Designing a minibinder against Pseudomonas phenylalanine--tRNA ligase alpha subunit

The surface this binder covers is a patch of beta strands and adjoining loops on the alpha subunit of Pseudomonas phenylalanine--tRNA ligase, where nonpolar side chains lie among serines and acidic residues. The binder has 94 residues and meets the patch with its second and third helices.

Target sequence: MHTSKKYLTDVAVHQALLLTDLTEKSHPDHAIRLLLNEVLQGLEEKGWPRAQLQIGPRIVSAEENYGLLGYDPTEITLGSEHTRWVDEHSLLRTQTTSQIPAALQQAAEVRQPGQTILLAAPGITFRRDSRDRWHCAEPHQMDIWVLGDPELASHEHLLRLVGDILQLAVPEKSWVYSDSPHHYTEGGIEVNVLNDGVPVEVLECGRIAKSLLQRLQIDPLRHGGLALGMGLDRLTMLRKGIPDIRLLRDQNVRVQAQMHDLDSWTAVSRMPSSA

Starting binder: MAIGEEINEVNFEEAEKLFEEVKDSLKSEKAKKFLENLWEWAKDKLEEYKEKDDDDDDDDDDDDGDAKKAAKERKKILKLLKAGIELYKKEGKS

Folding the sequences together gives this model.
């Protein structure tokens, strides 16, 4: 059936590698970076382990981005329209979850009974998506995975993690959730923040699937946990009241001036200011 | 059948009745406004997928995928609508 994948040109790959990743340490003052740090520091203050950061490349293998996470070849083929392929076996990562399988294996090798380990994988991702006020082609994500004894993998612990994250990221905002299955979770949910009543999806999460652990040669009788991916762009927008995702990268100096804190957004005129 | 299937059987008329009951019970004008925004969001989204569903009843395999996607989206919208209405109902009674 399937036609060959359409690969990015060398110029397009180069442009994707040159895009600023606003989650990186080298950009310490951007609101996205400030938000992710507030979440990670606040989680530690709330009793979660100090995050172990997982920083990886933008170009990853199809096995890392899809296969290890449980997507079958049919799903990969259908998803190729949304995937920016570099060559036959590699792509620009569509999710920061691609950084998790190796990190889980390393964590499981050293984790002792009773110990909980928190893995955090922030970064820019790449998708062929519609573009509107809530969608862009290069959103920033952060995966937060917590590995511990098997009983950690419960709905109650998942909702506590969600509540702690949202209290830190978007205090004073209400949220709701609905079922959202993924190959690498059990009891997966999609979490929406109510933005003046309107649902905005910000998290996908669940209990780490036993099948994922088994695929990674991690004993599910000794290890279990929580899997969560968050949209940093949308959370930053909700925190500050930013009306359009494109403003996060806008080069207008008045817009940029508001991206160096987590204070409320003030509308910016595109007309020249009186001087 | 799963508990989620019971939630999925709420139709628009039942959701409208619940919406009106909760709106009438709320004391805060801000909360009423948010509930109205939720309701308008849901109506707009359901209309978007209802029109697709009406158009897809007899097409090929690609259309079968679109019909399944539309049905899945309608189910999600109704779940979020009910969850949001219940959230405001709980807050309006405290």
């Amino acid at each position: 059936m399937h036609t060959s994948k359409k690969y990015l040109t060398d110029v397009a790959v180069h442009q994707a590698l040159l895009l600023t990743d606003l989650t990186e340490k080298s950009h310490p003052d951007h609101a996205i970076r400030l938000l992710l740090n507030e979440v990670l520091q606040g989680l530690e203050e709330k009793g979660w382990p100090r995050a172990q950061l997982q920083i990886g490349p933008r170009i990853v293998s199809a096995e890392e981005n899809y296969g290890l996470l449980g997507y079958d070849p049919t799903e990969i083929t259908l998803g190729s329209e949304h995937t920016r392929w570099v060559d036959e076996h590699s792509l620009l990562r569509t999710q920061t979850t691609s950084q998790i399988p190796a990190a889980l294996q390393q964590a499981a090798e050293v984790r002792q009974p009773g110990q909980t380990i928190l893995l955090a994988a922030p970064g820019i991702t790449f998708r062929r998506d519609s573009r509107d006020r809530w969608h862009c082609a290069e959103p920033h994500q952060m995966d937060i995975w917590v590995l511990g004894d098997p009983e950690l993998a419960s709905h109650e612990h998942l909702l506590r993690l969600v509540g702690d994250i949202l209290q830190l990221a978007v205090p004073e905002k209400s949220w709701v959730y609905s079922d959202s299955p993924h190959h690498y979770t059990e009891g997966g949910i999609e979490v929406n923040v109510l933005n003046d009543g309107v649902p905005v999806e910000v998290l996908e999460c669940g209990r780490i699937a036993k099948s994922l652990l088994q695929r990674l040669q991690i004993d599910p009788l000794r290890h279990g946990g929580l899997a969560l991916g968050m949209g940093l762009d949308r959370l930053t927008m909700l925190r500050k009241g930013i009306p359009d995702i494109r403003l996060l990268r806008d080069q207008n100096v008045r817009v940029q001036a508001q991206m160096h804190d987590l204070d409320s957004w003030t509308a910016v005129s595109r007309m020249p200011s009186s001087a | 059948m799963a508990i989620g299937e019971e939630i999925n059987e709420v139709n628009f008329e039942e959701a409208e009745k619940l919406f009106e009951e909760v709106k009438d019970s709320l004391k805060s004008e801000k909360a009423k406004k948010f509930l109205e925004n939720l309701w308008e969001w849901a109506k707009d989204k359901l209309e978007e997928y209802k029109e697709k569903d009406d158009d897809d009843d007899d097409d090929d395999d690609d259309d079968d995928g679109d019909a399944k996607k539309a049905a899945k989206e309608r189910k999600k919208i109704l779940k979020l609508l009910k969850a949001g209405i219940e959230l405001y109902k709980k807050e309006g009674k405290s």

All structures and changes in binding here are computed, with nothing measured at the bench.

At the start, helix 2 of the binder lies along target residues D196 to P199, using F34, N37, L38 and W41. On helix 3, K76 and K79 form salt bridges with the target's E190 and D179, while L80, A83, L87 and Y88 rest against its N192, V176, S174 and L194, respectively. Each candidate is built from, and compared with, the best design so far, called the parent.

1. A83Q replaces a helix 3 alanine that sits against target V176. What happens to predicted binding is that it goes up, and this candidate becomes the parent. The glutamine keeps the V176 contact and adds a hydrogen bond to the backbone of target Y177, while binder L80 gains contact with both residues. The likely advantage is reach: glutamine can bring an amide to the strand backbone, where alanine offers only a methyl group.

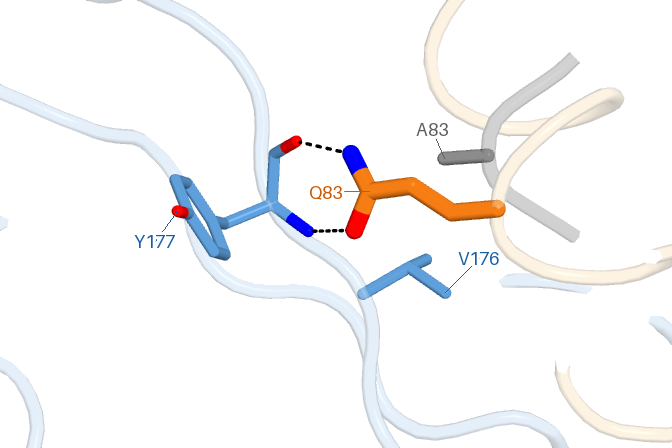
A83Q beside target V176 and Y177, with the old side chain in gray, the new one in orange and target residues in blue. The close-ups each come from a single predicted structure, whose polar contacts are dashed; a bond that most other predictions lack is treated as absent in the text.

2. Q83Y puts an aromatic ring in place of that glutamine, which touches target V176 and bonds to the Y177 backbone. The Q83Y variant is one to drop, as it is predicted to bind far worse. Tyrosine lies against both target residues, but the hydrogen bond is gone. That suggests the bond matters more than added bulk at this position.

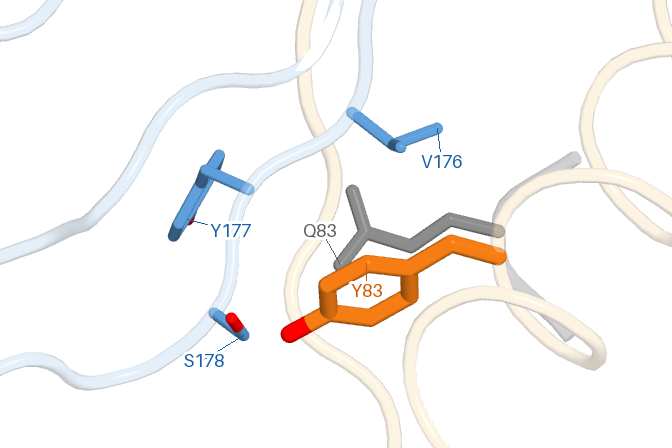
Q83Y with target V176, Y177 and S178.

3. L38K and G84Y come together. On helix 2, L38 rests on target G197 and P199, and on helix 3, G84 just grazes target V176 and L194. Due to this pair, the modelled interaction is severely undermined, and the parent stays. The binder cannot be placed reliably, so the new contacts are unknown. A charge at a nonpolar contact could be responsible, as could a ring where there was no side chain.

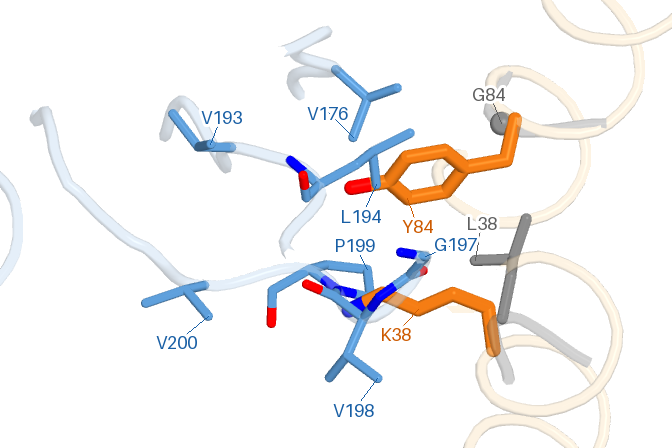
G84Y and L38K laid onto the parent's pose, with target residues including V176, L194, G197 and P199.

4. Y88W enlarges a helix 3 aromatic that, in the current parent, leans on target G197. Predicted binding goes down sharply, so tyrosine is retained. The tryptophan finds no lasting contact with the target, and binder L38 loses its own contact with G197. The larger ring probably fits poorly beside this loop and unsettles nearby packing.

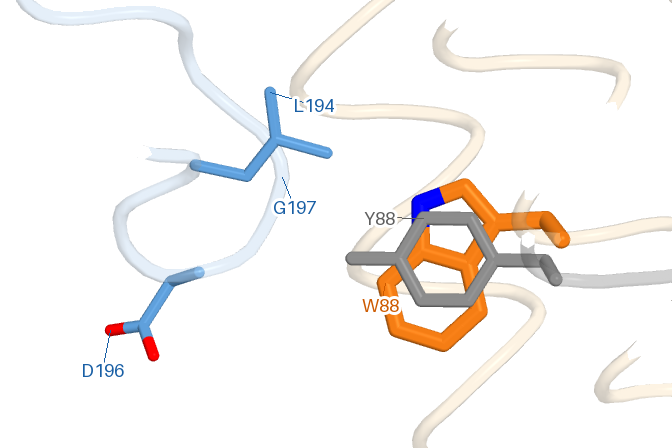
Y88W with target L194, D196 and G197.

5. F34L, L38A and L87W alter both helices. Binder F34 lies against target D196, L38 covers G197 and P199, and L87 brushes S174, W175, V176 and L194. This variant is a drop, expected to bind the target far worse. No trustworthy bound arrangement emerges. Alanine may remove useful packing and tryptophan may crowd the interface, but the effects cannot be separated.

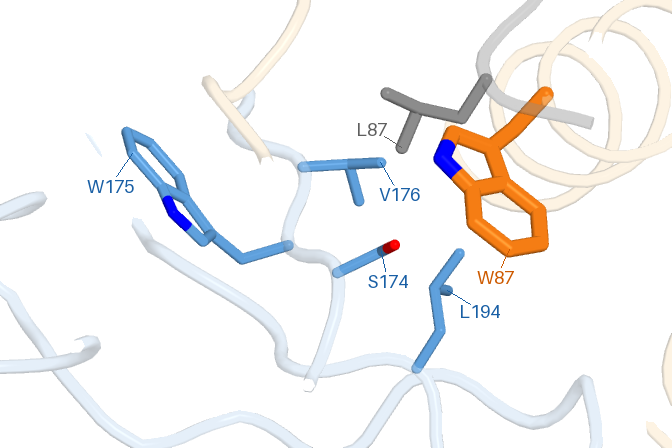
L87W with target S174, W175, V176 and L194.

6. L38Q and G84M change the binder leucine over target G197 and P199 and the glycine that skims target V176 and L194. With these mutations, the computed interaction is badly weakened, and neither is kept. Again the binder's position is too uncertain to read contacts from. As in candidate 3, position 38 turns polar while position 84 grows, and either could be the problem.

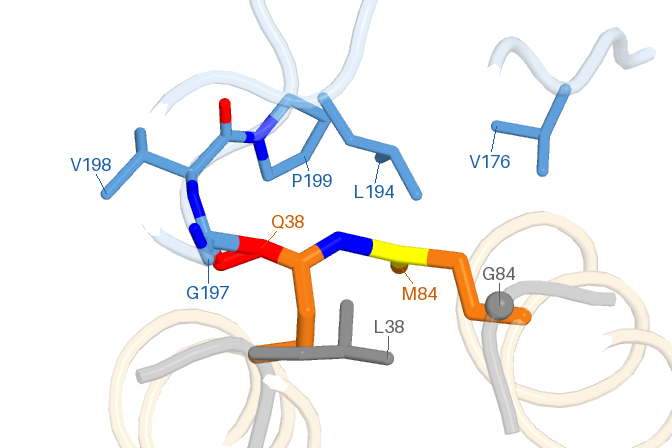
L38Q and G84M with target V176, L194, G197, V198 and P199.

7. L87F alone replaces the helix 3 leucine that lightly touches target S174, W175, V176 and L194. What happens to modelled binding is that it falls steeply, leaving the parent unchanged. Phenylalanine actually makes firmer contact with S174 and L194, so the contacts do not explain the loss. One possibility is that a rigid ring here keeps the rest of the helix from seating well.

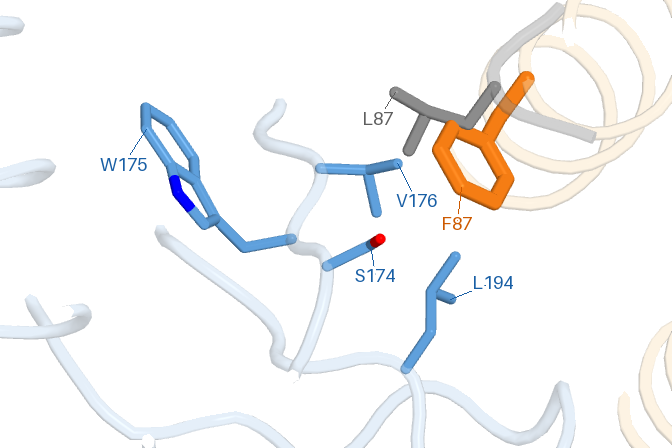
L87F with target S174, W175, V176 and L194.

8. K72L and K79Q remove positive charges from helix 3. K72 has no consistent target partner, while K79 lies on target S178 and forms a salt bridge with D179. The variant is a keeper, predicted to bind better, and both mutations go forward. Q79 holds on to S178 and hydrogen-bonds to both the backbone and the side chain of D179. Binder L72 only grazes target P181, and binder K76 gains contact with target S180. The amide's bonds are a plausible source of the gain, though K79Q is not tested alone.

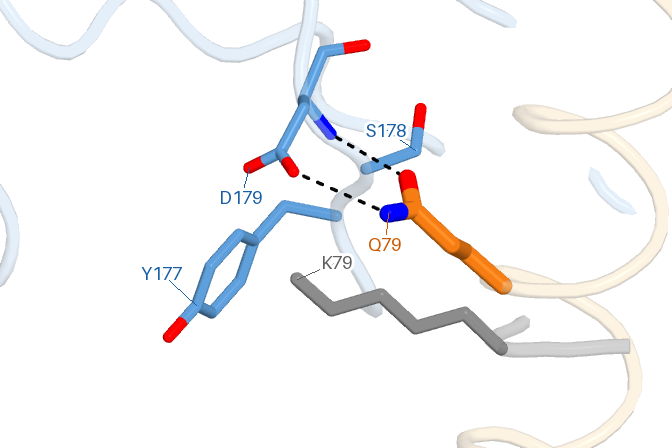
K79Q with target Y177, S178 and D179.

9. D24E and K75R both preserve charge. D24 on helix 1 makes no regular contact with the target, and K75 on helix 3 just reaches target D179. The predicted interaction is essentially undisturbed, and the parent stands. E24 still has no steady partner, while R75 forms a salt bridge with D179. That bridge may add little because binder Q79 already engages the same aspartate.

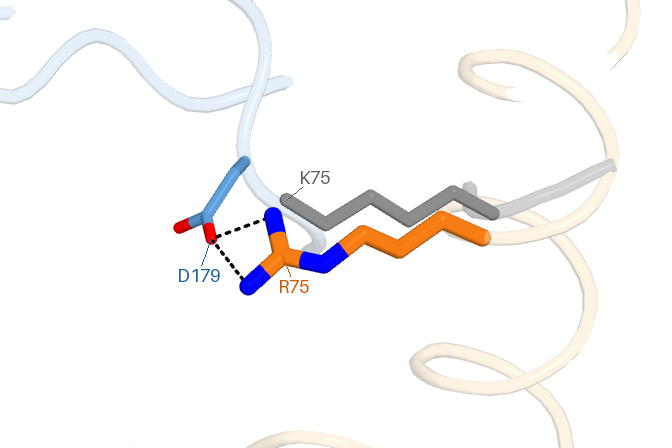
K75R with target D179.

10. L72Y and G84W add aromatics to helix 3, where L72 has a glancing contact with target P181 and G84 with target V176. Computed binding goes down by a wide margin, and both are discarded. There is no dependable model of the bound state. Every candidate that enlarges G84 has ended this way, which suggests there is little room for a side chain, although each also carries another mutation.

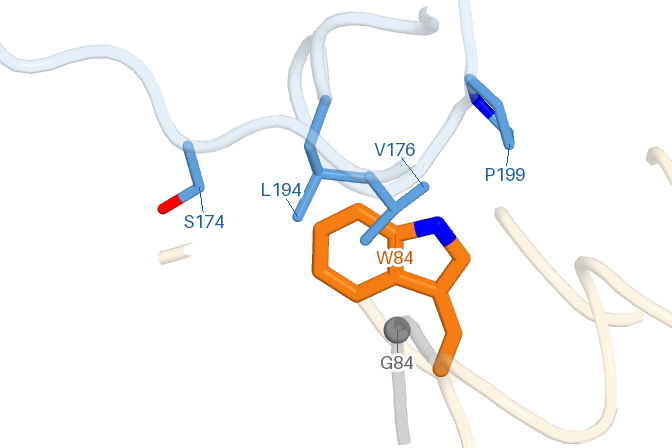
G84W with target S174, V176, L194 and P199.

11. N37S and L80S shorten a side chain on each contacting helix. Binder N37 hydrogen-bonds to the backbone of target D196, and L80 spreads over target V176, Y177, S178 and N192. This variant is one to drop, with weaker predicted binding. S37 loses the hydrogen bond and only skims D196 to V198, while S80 hardly reaches V176, S178 and N192. Elsewhere, binder L72 settles onto target P181, and binder E73 comes near the similarly charged target E190. The lost bond, the thinner packing and the repulsion could all contribute.

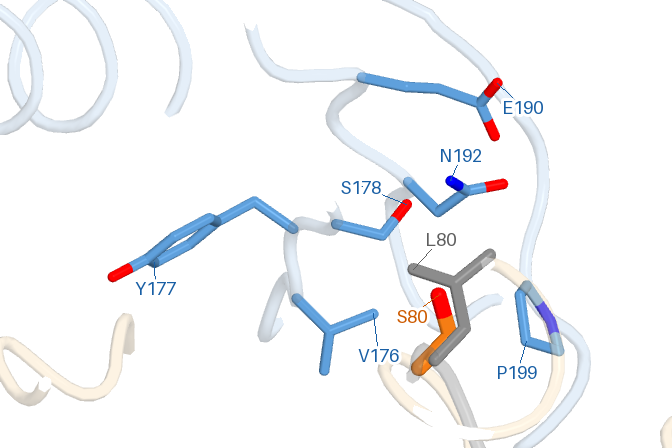
L80S with target V176, Y177, S178, E190, N192 and P199.

12. N37H, L72E and E91R are combined. Binder N37 bonds to the backbone of target D196, while L72 and E91 on helix 3 faintly touch target P181 and S174, respectively. Due to these mutations, the modelled interaction is undermined, so none is carried forward. H37 keeps the backbone bond, R91 adds a hydrogen bond to S174, and E72 has no stable contact. The contacts give no clear cause, though a glutamate at 72 may be unwelcome near an acidic target surface.

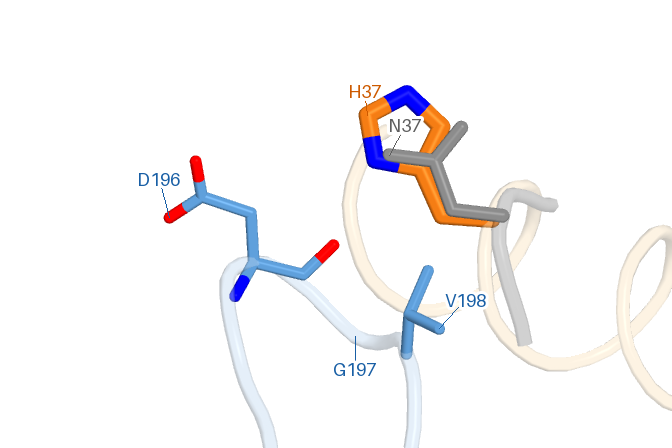
N37H with target D196, G197 and V198.

13. L38F, W41Y and K75R change the helix 2 leucine on target P199, the tryptophan on target V198 and P199, and the helix 3 lysine that grazes target D179. Predicted binding goes down heavily, and the parent is retained. F38 contacts L194, G197 and P199, Y41 keeps the tryptophan's partners, and R75 has no persistent contact this time. Since K75R is tolerated in candidate 9, suspicion falls on helix 2. The contacts alone do not account for the loss, but the new rings may match the surface less closely.

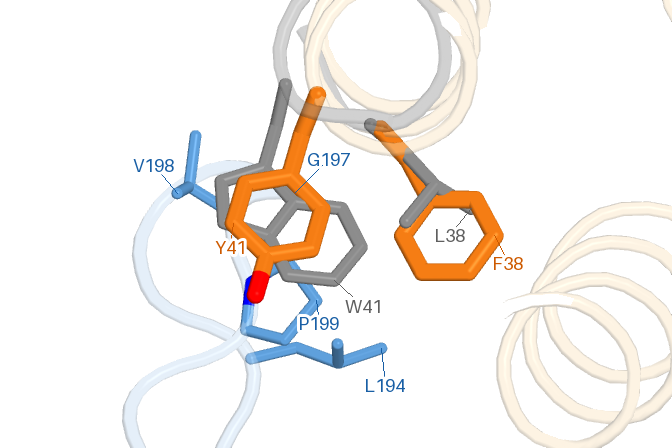
L38F and W41Y with target L194, G197, V198 and P199.

14. F34E, L80V and L87I are made together. In the parent, F34 rests on target D196, L80 on target V176, Y177, S178 and N192, and L87 on target S174. The variant is a keeper, expected to bind better, and it becomes the parent. V80 now sits against V176 and P199, and I87 stays on S174. E34 still touches D196, despite bringing like charges together. Compact branched side chains may seat helix 3 more snugly, with valine supplying nonpolar surface that serine lacks at 80. No single mutation can take the credit, and F34E may simply be tolerated.

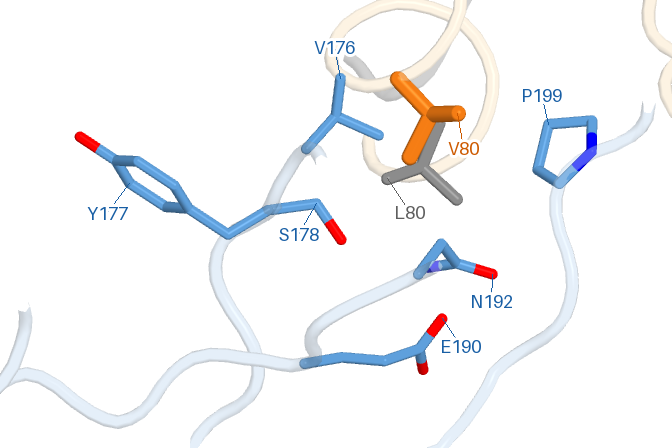
L80V with target V176, Y177, S178, E190, N192 and P199.

Candidate 14 is the best design overall, carrying F34E, K72L, K79Q, V80 in place of leucine, A83Q and L87I. It is predicted to bind far better than the starting binder, and its interface is modelled with confidence.

Final binder: MAIGEEINEVNFEEAEKLFEEVKDSLKSEKAKKELENLWEWAKDKLEEYKEKDDDDDDDDDDDDGDAKKAALERKKILQVLKQGIEIYKKEGKS

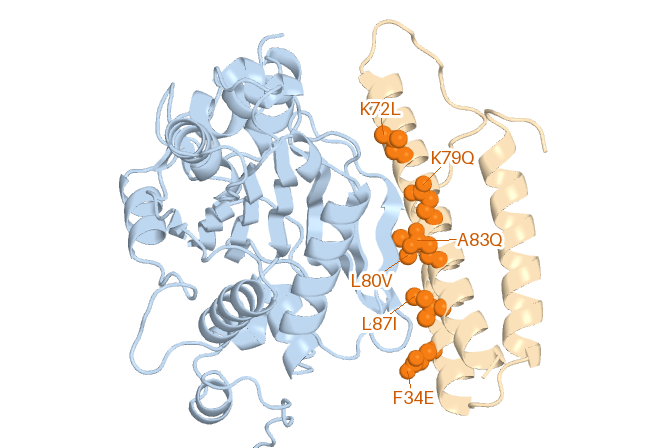
The whole final complex, with the target in pale blue, the binder in pale orange and side chains that differ from the start as orange spheres.

For this target, the predictions favor binder amides that reach the target's backbone: Q83 to Y177, Q79 to D179 and N37 to D196. The evidence is cleanest at 83, where glutamine beats both alanine and tyrosine as a single change. Binder K76 complements these with a salt bridge to target E190 and a hydrogen bond to S180, though it is never varied.

Around those bonds, the predictions favor closely fitting nonpolar side chains on the binder: L38 on target P199, W41 on V198 and P199, a compact aliphatic residue at 80 against V176, and isoleucine or leucine at 87 beside S174. They argue directly against phenylalanine at 87 and against exchanging Y88 for tryptophan. Less directly, because the evidence comes from combined mutations, they argue against enlarging G84, replacing L38 or putting serine at 37 and 80. Extra contact is not enough in itself, since neither a more firmly packed ring at 87 nor a new salt bridge from 75 comes with better predicted binding.